# Side-chain substitutions in a minibinder against a Variovorax tetratricopeptide repeat protein

The surface covered on the target, a tetratricopeptide repeat protein from Variovorax, was largely helical, combining acidic side chains with a patch rich in alanine and glycine. A 63-residue minibinder lay across it, with helix 1 facing the acidic residues and helix 3 covering the patch. All structures and binding effects were computed rather than measured, and could be mistaken.

Target sequence: MTVTPRSTTTAISLDTAAIISERSKRTWQRRLAEGEVIRLADDARGRSMVCLTDVAALICIPLQGDDVDLLLEADAGSAAAQRDLGQLFASHEKYEIAVHWLRQAAEQGDADAMQCLGAAHAAGEGVAQDNDLALMWVARSAAQGHVIARAQTRGLLSCGS

Starting binder: MPKERKERIRKKLIEKLNRLKEKHKDNPKVQKLADQALEILKDPEGIDNLSDVYSLLIEIAMQ

Computed backbone of the complex, before any changes:
Amino acid sequence: MTVTPRSTTTAISLDTAAIISERSKRTWQRRLAEGEVIRLADDARGRSMVCLTDVAALICIPLQGDDVDLLLEADAGSAAAQRDLGQLFASHEKYEIAVHWLRQAAEQGDADAMQCLGAAHAAGEGVAQDNDLALMWVARSAAQGHVIARAQTRGLLSCGS
Amino acid sequence: MPKERKERIRKKLIEKLNRLKEKHKDNPKVQKLADQALEILKDPEGIDNLSDVYSLLIEIAMQ
């Protein structure tokens, strides 16, 4: 007789489920209403949450190793995770999704995400091609790089010196 | 970012740069910029310089 494994429920926001599955939020709301997916308790920010297991087969890129942890950290608001997740989606040519995550990281001041957005605008990847917006993101990244260079005494650019 | 994920992204960027070199075979500025970016990515520790690689990708795209 098999013992039923104890369920470990990993939650992800409804908004993130929609984005990474390339489906509308309204599609996910219908799936909840029809019982196709399980609605979990809202998180501390009041976000509607779903089981990651209900999303997993619909994620539009392959996740490997600890990419799931990256996804969960990005969903929770980590700017570094949002940048890394954006770069991961860009590496799979999911440019619109990549820009979504990179924009969130850039709005939190992540200078590497700003450079990625500059490249996206310069090449028209996930956004309309626009050299002026590309240069704007480069300038913002440089301004953060100057801040990061002064913060270099606390170690980001010098690996913790 | 974990080393294994950085390596996956590094490989994809190398592939992208090689495609750009082929697409712009007759453009010496693109060849020079792409070679600079490839040199950064050749270094095992070069993954920490992704901002520099993206800066070069911006310059390539603006050619």
């Amino acid at each position: 007789m098999t013992v039923t494994p104890r369920s470990t429920t990993t939650a992800i926001s409804l908004d993130t489920a929609a984005i990474i599955s390339e489906r509308s939020k309204r599609t996910w709301q219908r799936r909840l209403a029809e019982g196709e997916v399980i609605r979990l308790a809202d998180d501390a920010r009041g976000r509607s949450m779903v089981c990651l297991t209900d999303v997993a087969a619909l994620i539009c890129i392959p996740l490997q190793g600890d990419d799931v942890d990256l996804l969960l950290e990005a969903d929770a608001g980590s700017a570094a995770a949002q940048r890394d997740l954006g770069q991961l989606f860009a590496s799979h040519e999911k440019y619109e999704i990549a820009v979504h995550w990179l924009r969130q990281a850039a709005e939190q001041g992540d200078a590497d995400a700003m450079q990625c957005l500059g490249a996206a605008h310069a090449a028209g990847e996930g956004v309309a091609q626009d050299n002026d917006l590309a240069l704007m993101w480069v300038a913002r990244s440089a301004a953060q790089g100057h801040v990061i260079a002064r913060a270099q005494t606390r170690g980001l650019l010098s690996c913790g010196s | 970012m974990p080393k294994e994920r950085k390596e996956r992204i590094r490989k994809k960027l190398i592939e992208k740069l090689n495609r750009l070199k082929e697409k712009h075979k007759d453009n010496p500025k693109v060849q020079k910029l792409a070679d600079q970016a490839l040199e950064i990515l050749k270094d095992p520790e070069g993954i920490d310089n992704l901002s520099d690689v993206y800066s070069l990708l911006i310059e390539i795209a603006m050619q």

Each trial made substitutions in the best binder so far, termed the template, and was judged against it. Residues belong to the binder unless assigned to the target.

## Trial 1

R8->L, K16->Y and A61->L replaced two residues that formed salt bridges, with target D67 and E125 respectively, and an alanine resting on target A122 and A123. After these substitutions, the binder was predicted to bind far more loosely. No reliable pose emerged, possibly because two charge pairs had been removed at once.

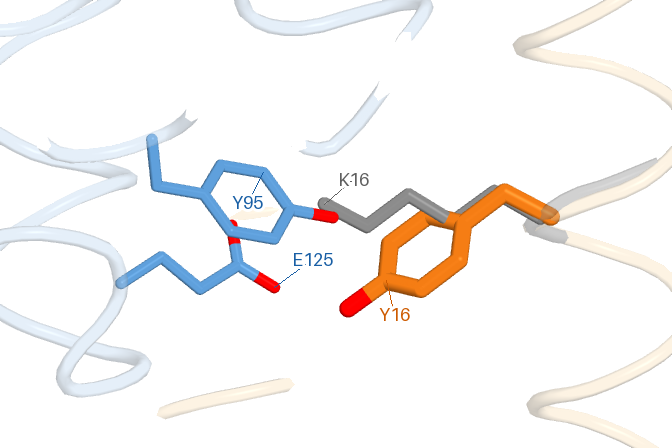
K16->Y overlaid on the template's pose, with the old side chain gray, the new one orange, and target Y95 and E125 blue. In every panel, a dashed line is a polar contact in that particular model; the text goes by what most predictions agree on, which may be fewer bonds.

## Trial 2

K12->L and Y54->F altered a lysine lying against target S91 and a tyrosine against target Q115 and C116. The computed outcome was a greatly destabilized complex. Both positions kept their partners and L12 also reached target H92, although I9 left target Q87. These modest changes did not explain so large a loss.

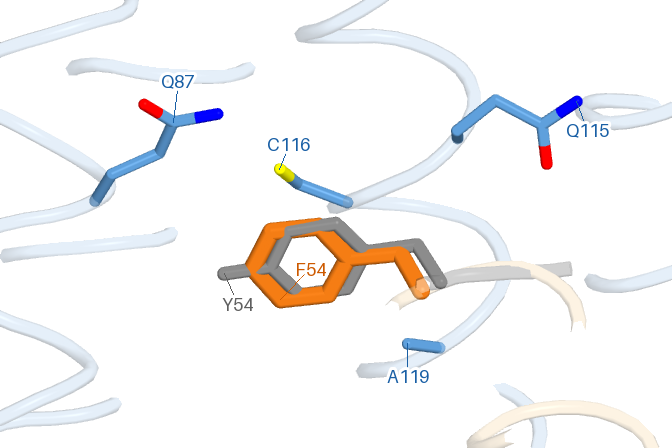
Y54->F among target Q87, Q115, C116 and A119.

## Trial 3

M1->H, R8->Q and M62->Y changed both ends of the binder. M1 had touched target D84, R8 target Q64 and D67, and M62 target A122, N131 and L135. With these substitutions, the modelled grip was much worse. The binder could not be placed with confidence; the missing charge or the rigid ring at position 62 may have contributed.

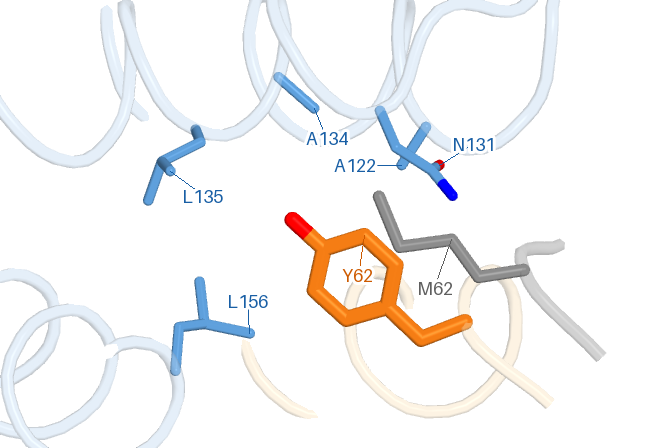
M62->Y beside target A122, N131 and L135.

## Trial 4

R5->K, K16->R and M62->L each preserved chemical class. R5 had engaged target D66, D67 and L70, K16 target E125, and M62 the site around target L135. After the exchanges, binding was expected to be far looser. No dependable pose was found, suggesting that side-chain shape mattered beyond charge or hydrophobicity.

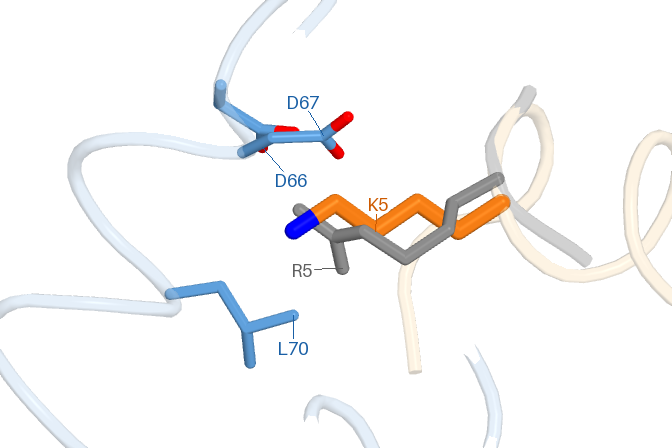
R5->K overlaid on the template's pose, near target D66, D67 and L70.

## Trial 5

L50->F, Y54->F and I58->T lay in or just before helix 3. L50 had grazed target Q87, Y54 had met target Q115 and C116, and I58 had covered target G118, A119 and V138. The predicted outcome was a more stable complex, and this variant became the template.

T58 hydrogen-bonded to the backbone of target A119, F54 settled against target Q87, C116 and A119, and F50 remained peripheral. Elsewhere, S51 bonded to target D112 and E59 met target Q152. Small target residues leave their backbone accessible, which plausibly suited threonine's short, hydroxyl-bearing side chain, although no substitution was tested alone.

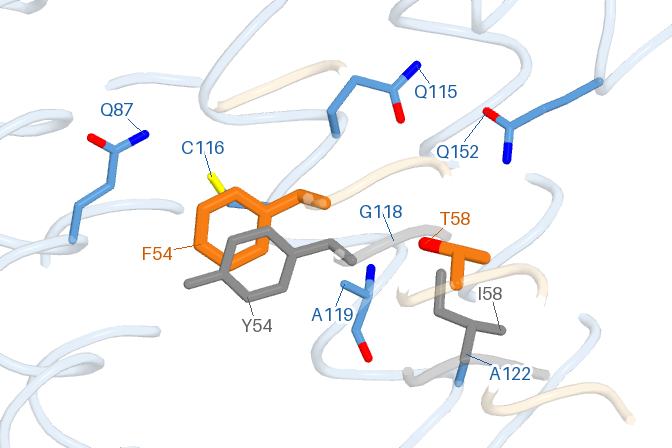
I58->T and Y54->F facing target Q87, C116, G118 and A119.

## Trial 6

A61->Y and M62->N replaced the alanine on target A122 and A123 and a methionine now nestled among target A122, N131, A134, L135 and L156. With this pair, the binder was predicted to grip worse. Y61 gained no partners, while N62 only brushed its site. Short, polar asparagine was probably a poor substitute on this mostly nonpolar surface.

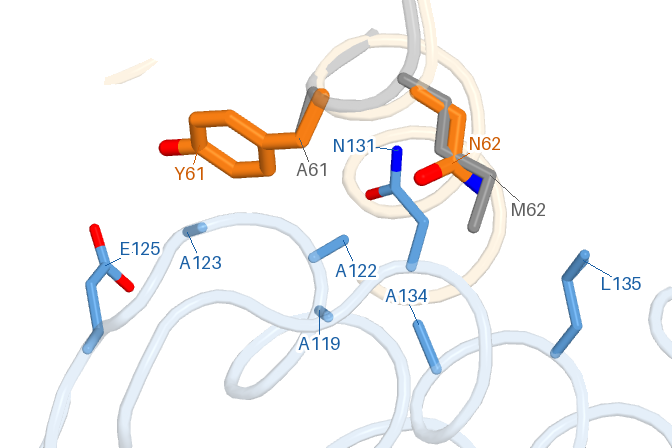
M62->N and A61->Y near target A122, A123, N131 and L135.

## Trial 7

D52->P and S55->T changed two residues touching target I148, of which S55 also hydrogen-bonded to target Q115 and Q152. After these substitutions, the binder was expected to bind much as before, and the template was retained. Both still touched target I148, and T55 kept the bond to target Q115. It traded bonding for packing at target Q152, which E59 no longer reached. Proline was perhaps tolerated because it fell in the first turn of the helix.

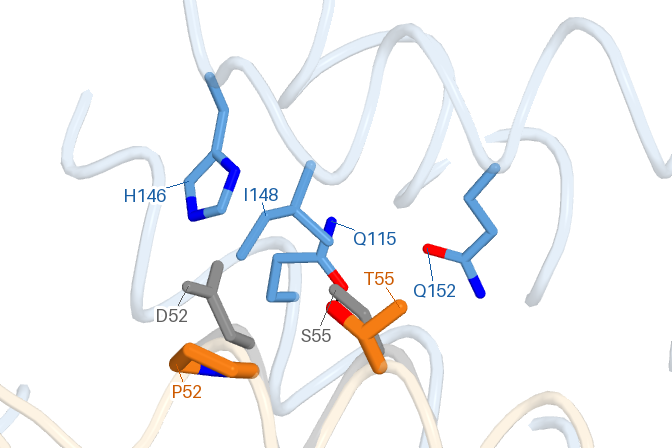
S55->T and D52->P beside target Q115, I148 and Q152.

## Trial 8

K16->R and M62->L revisited the salt bridge to target E125 and the site around target L135. The modelled outcome was a destabilized complex. R16 preserved the bridge and K12 gained target H92, but L62 lost target A134, L135 and L156. Branched leucine may have lacked the reach of methionine.

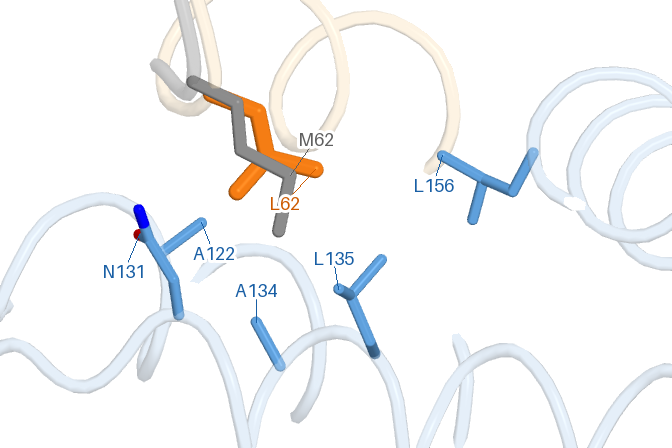
M62->L among target A122, N131, A134, L135 and L156.

## Trial 9

R8->Q and R19->K replaced helix 1 arginines paired with target D67 and E93, respectively. With these substitutions, the predicted grip was far worse. Q8 hydrogen-bonded to target H92 instead, and K19 found no lasting partner. Losing both bridges was the likely cause, and positive charge alone seemed insufficient to hold the one at position 19.

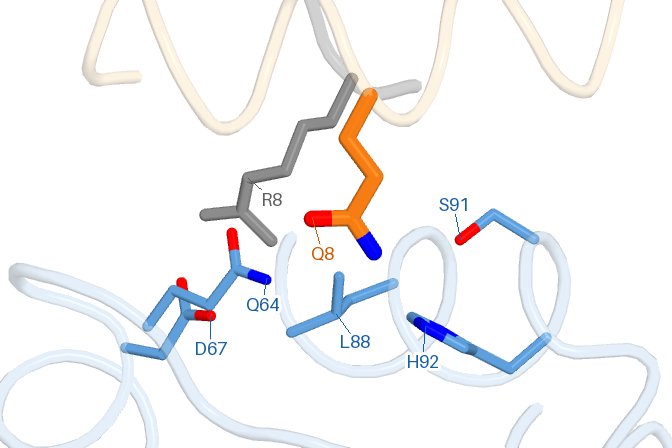
R8->Q near target Q64, D67 and H92.

## Trial 10

R19->H, F50->K and A61->N affected the bridge to target E93, a glancing contact with target Q87, and packing against target A122 and A123. After these changes, computed binding was much looser. N61 kept its neighbours, but H19 disengaged. K50 bonded to target D84 and Q87 while approaching the positive target R83. That repulsion and the lost bridge may have outweighed the gains.

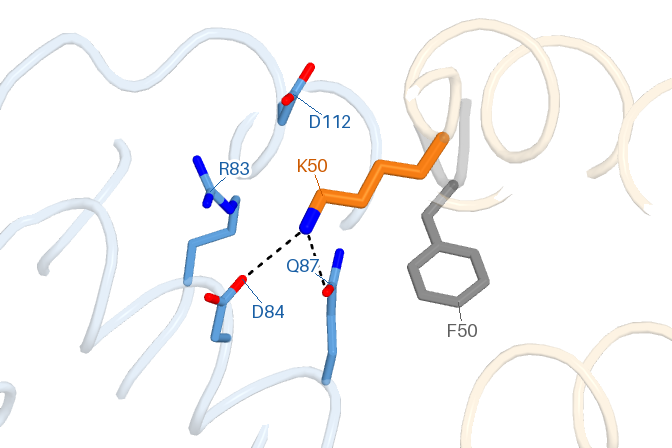
F50->K among target R83, D84, Q87 and D112.

## Trial 11

M1->F and R5->L replaced a methionine on target D84 and an arginine engaging target D66, D67 and L70. The predicted outcome was a complex of about equal stability, so the template stood. F1 touched target D84 and Q87, and L5 met target L88. The new packing may have offset the lost polar bonds.

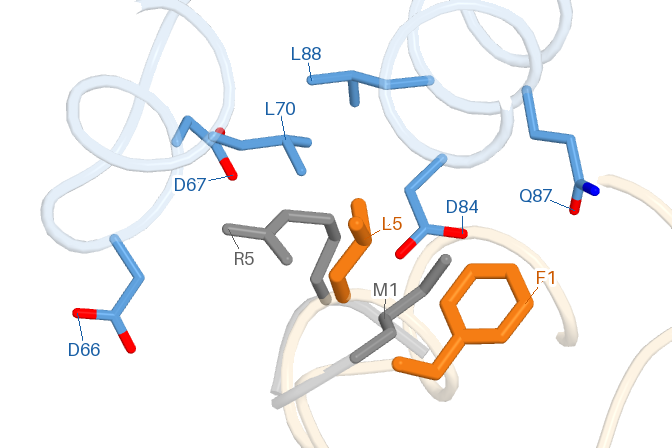
R5->L and M1->F near target D67, D84, Q87 and L88.

## Trial 12

R8->Q and I9->Q altered neighbours in helix 1, the first contacting target Q64 and D67, the second target L88 and S91. With two glutamines, the binder was expected to grip far worse. Q8 merely skimmed target L88, Q9 bonded to target Q87, and several helix 3 contacts rearranged. The new hydrogen bond apparently could not replace a salt bridge and nonpolar packing.

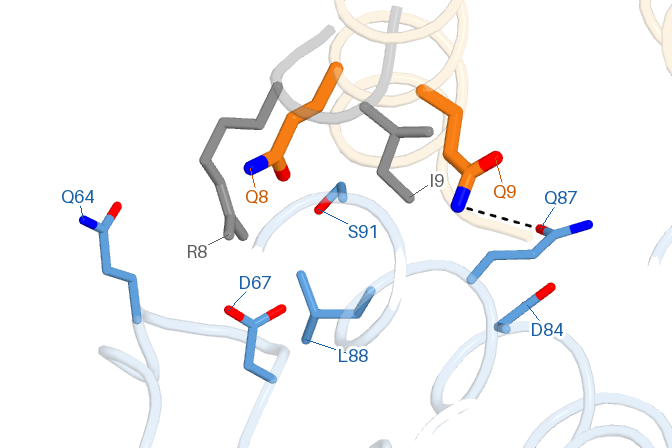
R8->Q and I9->Q facing target D67, Q87, L88 and S91.

## Trial 13

R8->K and M62->I conservatively replaced the arginine on target Q64 and D67 and the methionine beside target L135. After these substitutions, modelled binding was far looser. K8 kept the salt bridge but lost target Q64, and I62 retained only target L135. The penalty therefore probably reflected lost packing at one or both sites.

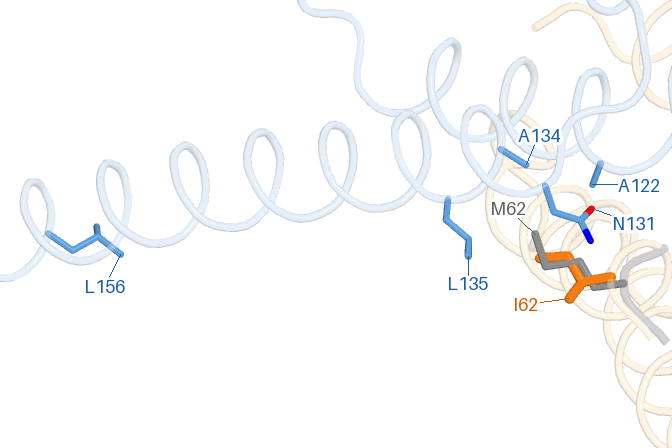
M62->I beside target A122, N131, L135 and L156.

## Trial 14

R5->H, R8->L and F54->Y removed both arginines paired with target D67 and restored a hydroxyl to the ring on target Q87, C116 and A119. The computed outcome was strong destabilization. H5 hydrogen-bonded to target D67, L8 moved to target H92, and Y54 kept the same partners. Leaving that aspartate without either salt bridge seemed the likeliest explanation.

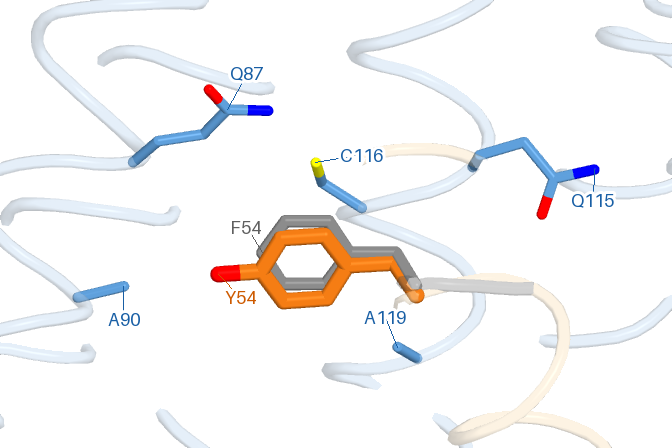
F54->Y among target Q87, A90, C116 and A119.

## Trial 15

K12->L and S55->G replaced the lysine on target S91 and the serine contacting target Q115, I148 and Q152. With this pair, the binder was predicted to grip better, and it became the template.

L12 spanned target S91 and H92, while G55 kept a backbone hydrogen bond to target Q152. New bonds joined K16 to target Y95 and N49 to target Q87. Leucine may have improved packing while glycine let helix 3 settle. Since K12->L had also featured in the unfavorable trial 2, any benefit seemed to depend on context.

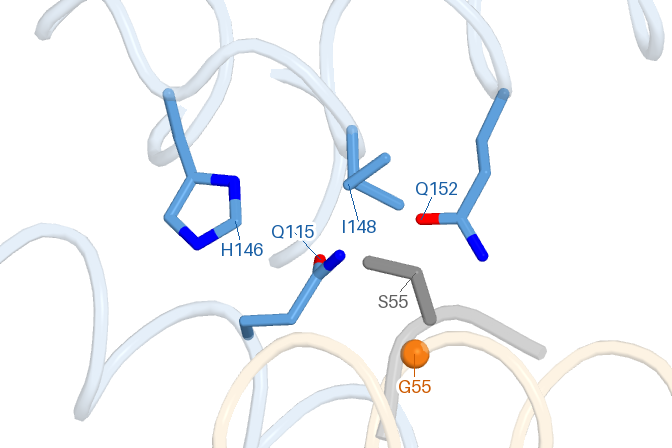
S55->G facing target Q115, H146, I148 and Q152.

## Trial 16

R5->N and R8->Y replaced the two arginines converging on target D67. After these substitutions, the binder was expected to bind much more loosely. Its placement became uncertain, perhaps because neither neutral side chain could complement the target's negative charge.

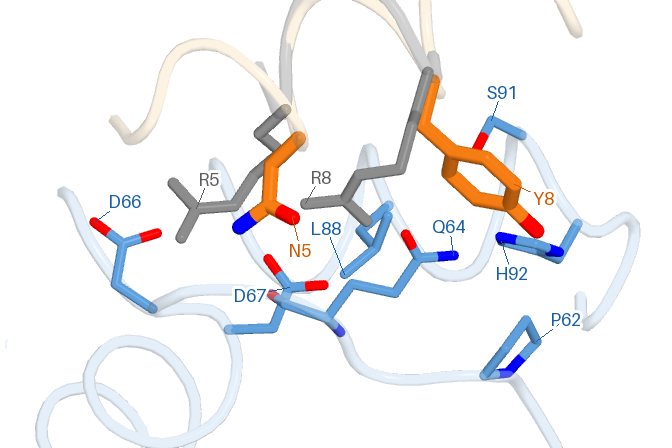
R5->N and R8->Y overlaid on the template's pose, near target Q64, D66 and D67.

## Trial 17

R5->H and R19->H changed arginines at opposite ends of helix 1, bridged to target D67 and E93, respectively. The predicted outcome was a much less stable complex. H5 hydrogen-bonded to target D67, H19 made no persistent contact, and N49 and F50 lost their bonds to target Q87. Histidine, shorter and mostly uncharged, probably could not reproduce either bridge.

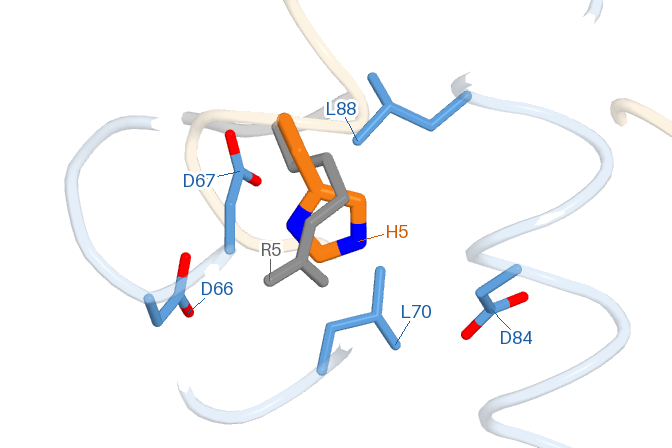
R5->H beside target D66, D67 and L70.

## Trial 18

M1->Q, N49->W and A61->Y were introduced together. M1 had touched target D84, the loop residue N49 had hydrogen-bonded to target Q87 and D112, and A61 had rested on target A122 and A123. With these substitutions, the modelled grip was far worse. Q1 met target D66 and Y61 kept its partners, but W49 found none, and in a shifted pose R5 lost its bridge to target D67. Added bulk or the lost loop bonds may have displaced the binder.

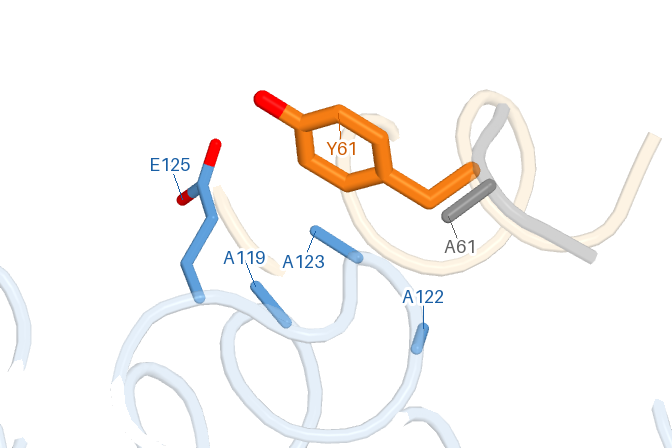
A61->Y near target A119, A122, A123 and E125.

## The resulting design and the target's preferences

The best design came from trial 15 and carried K12->L, L50->F, Y54->F, S55->G and I58->T. It was predicted to bind far better than the starting binder, through a confidently modelled interface.

Final binder: MPKERKERIRKLLIEKLNRLKEKHKDNPKVQKLADQALEILKDPEGIDNFSDVFGLLTEIAMQ

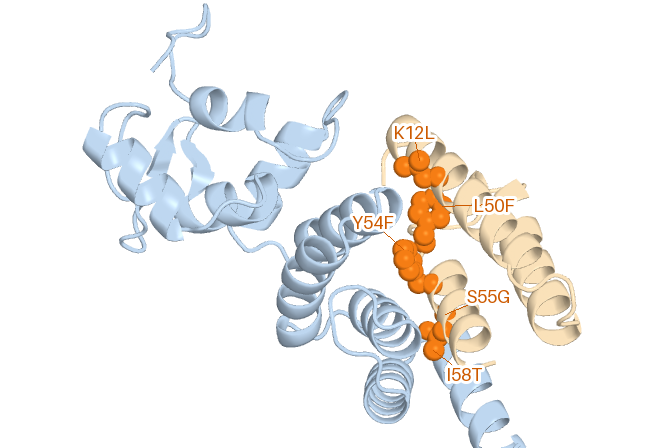
The final complex, with the target pale blue, the binder pale orange, and side chains differing from the start as orange spheres.

Because substitutions were always made in groups, preferences at single positions remained inferences. Along helix 1, the predictions favored long basic side chains: R8 opposite target D67, R19 opposite target E93, and K16 opposite target E125. Nonpolar I9 and L12 packed between them. R5 was replaced without predicted cost only by leucine, in the company of F1.

In the loop and helix 3, the predictions favored small hydrogen-bonding residues at positions 49 and 51, near target D112, and the combination of F54, G55 and T58 along the helix face. They also favored a small alanine at 61 and a flexible methionine at 62, beside target L135. They disfavored variants that gave up R8 or R19, even for lysine, that enlarged positions 49 or 61, or that put a branched, polar or aromatic side chain in place of M62.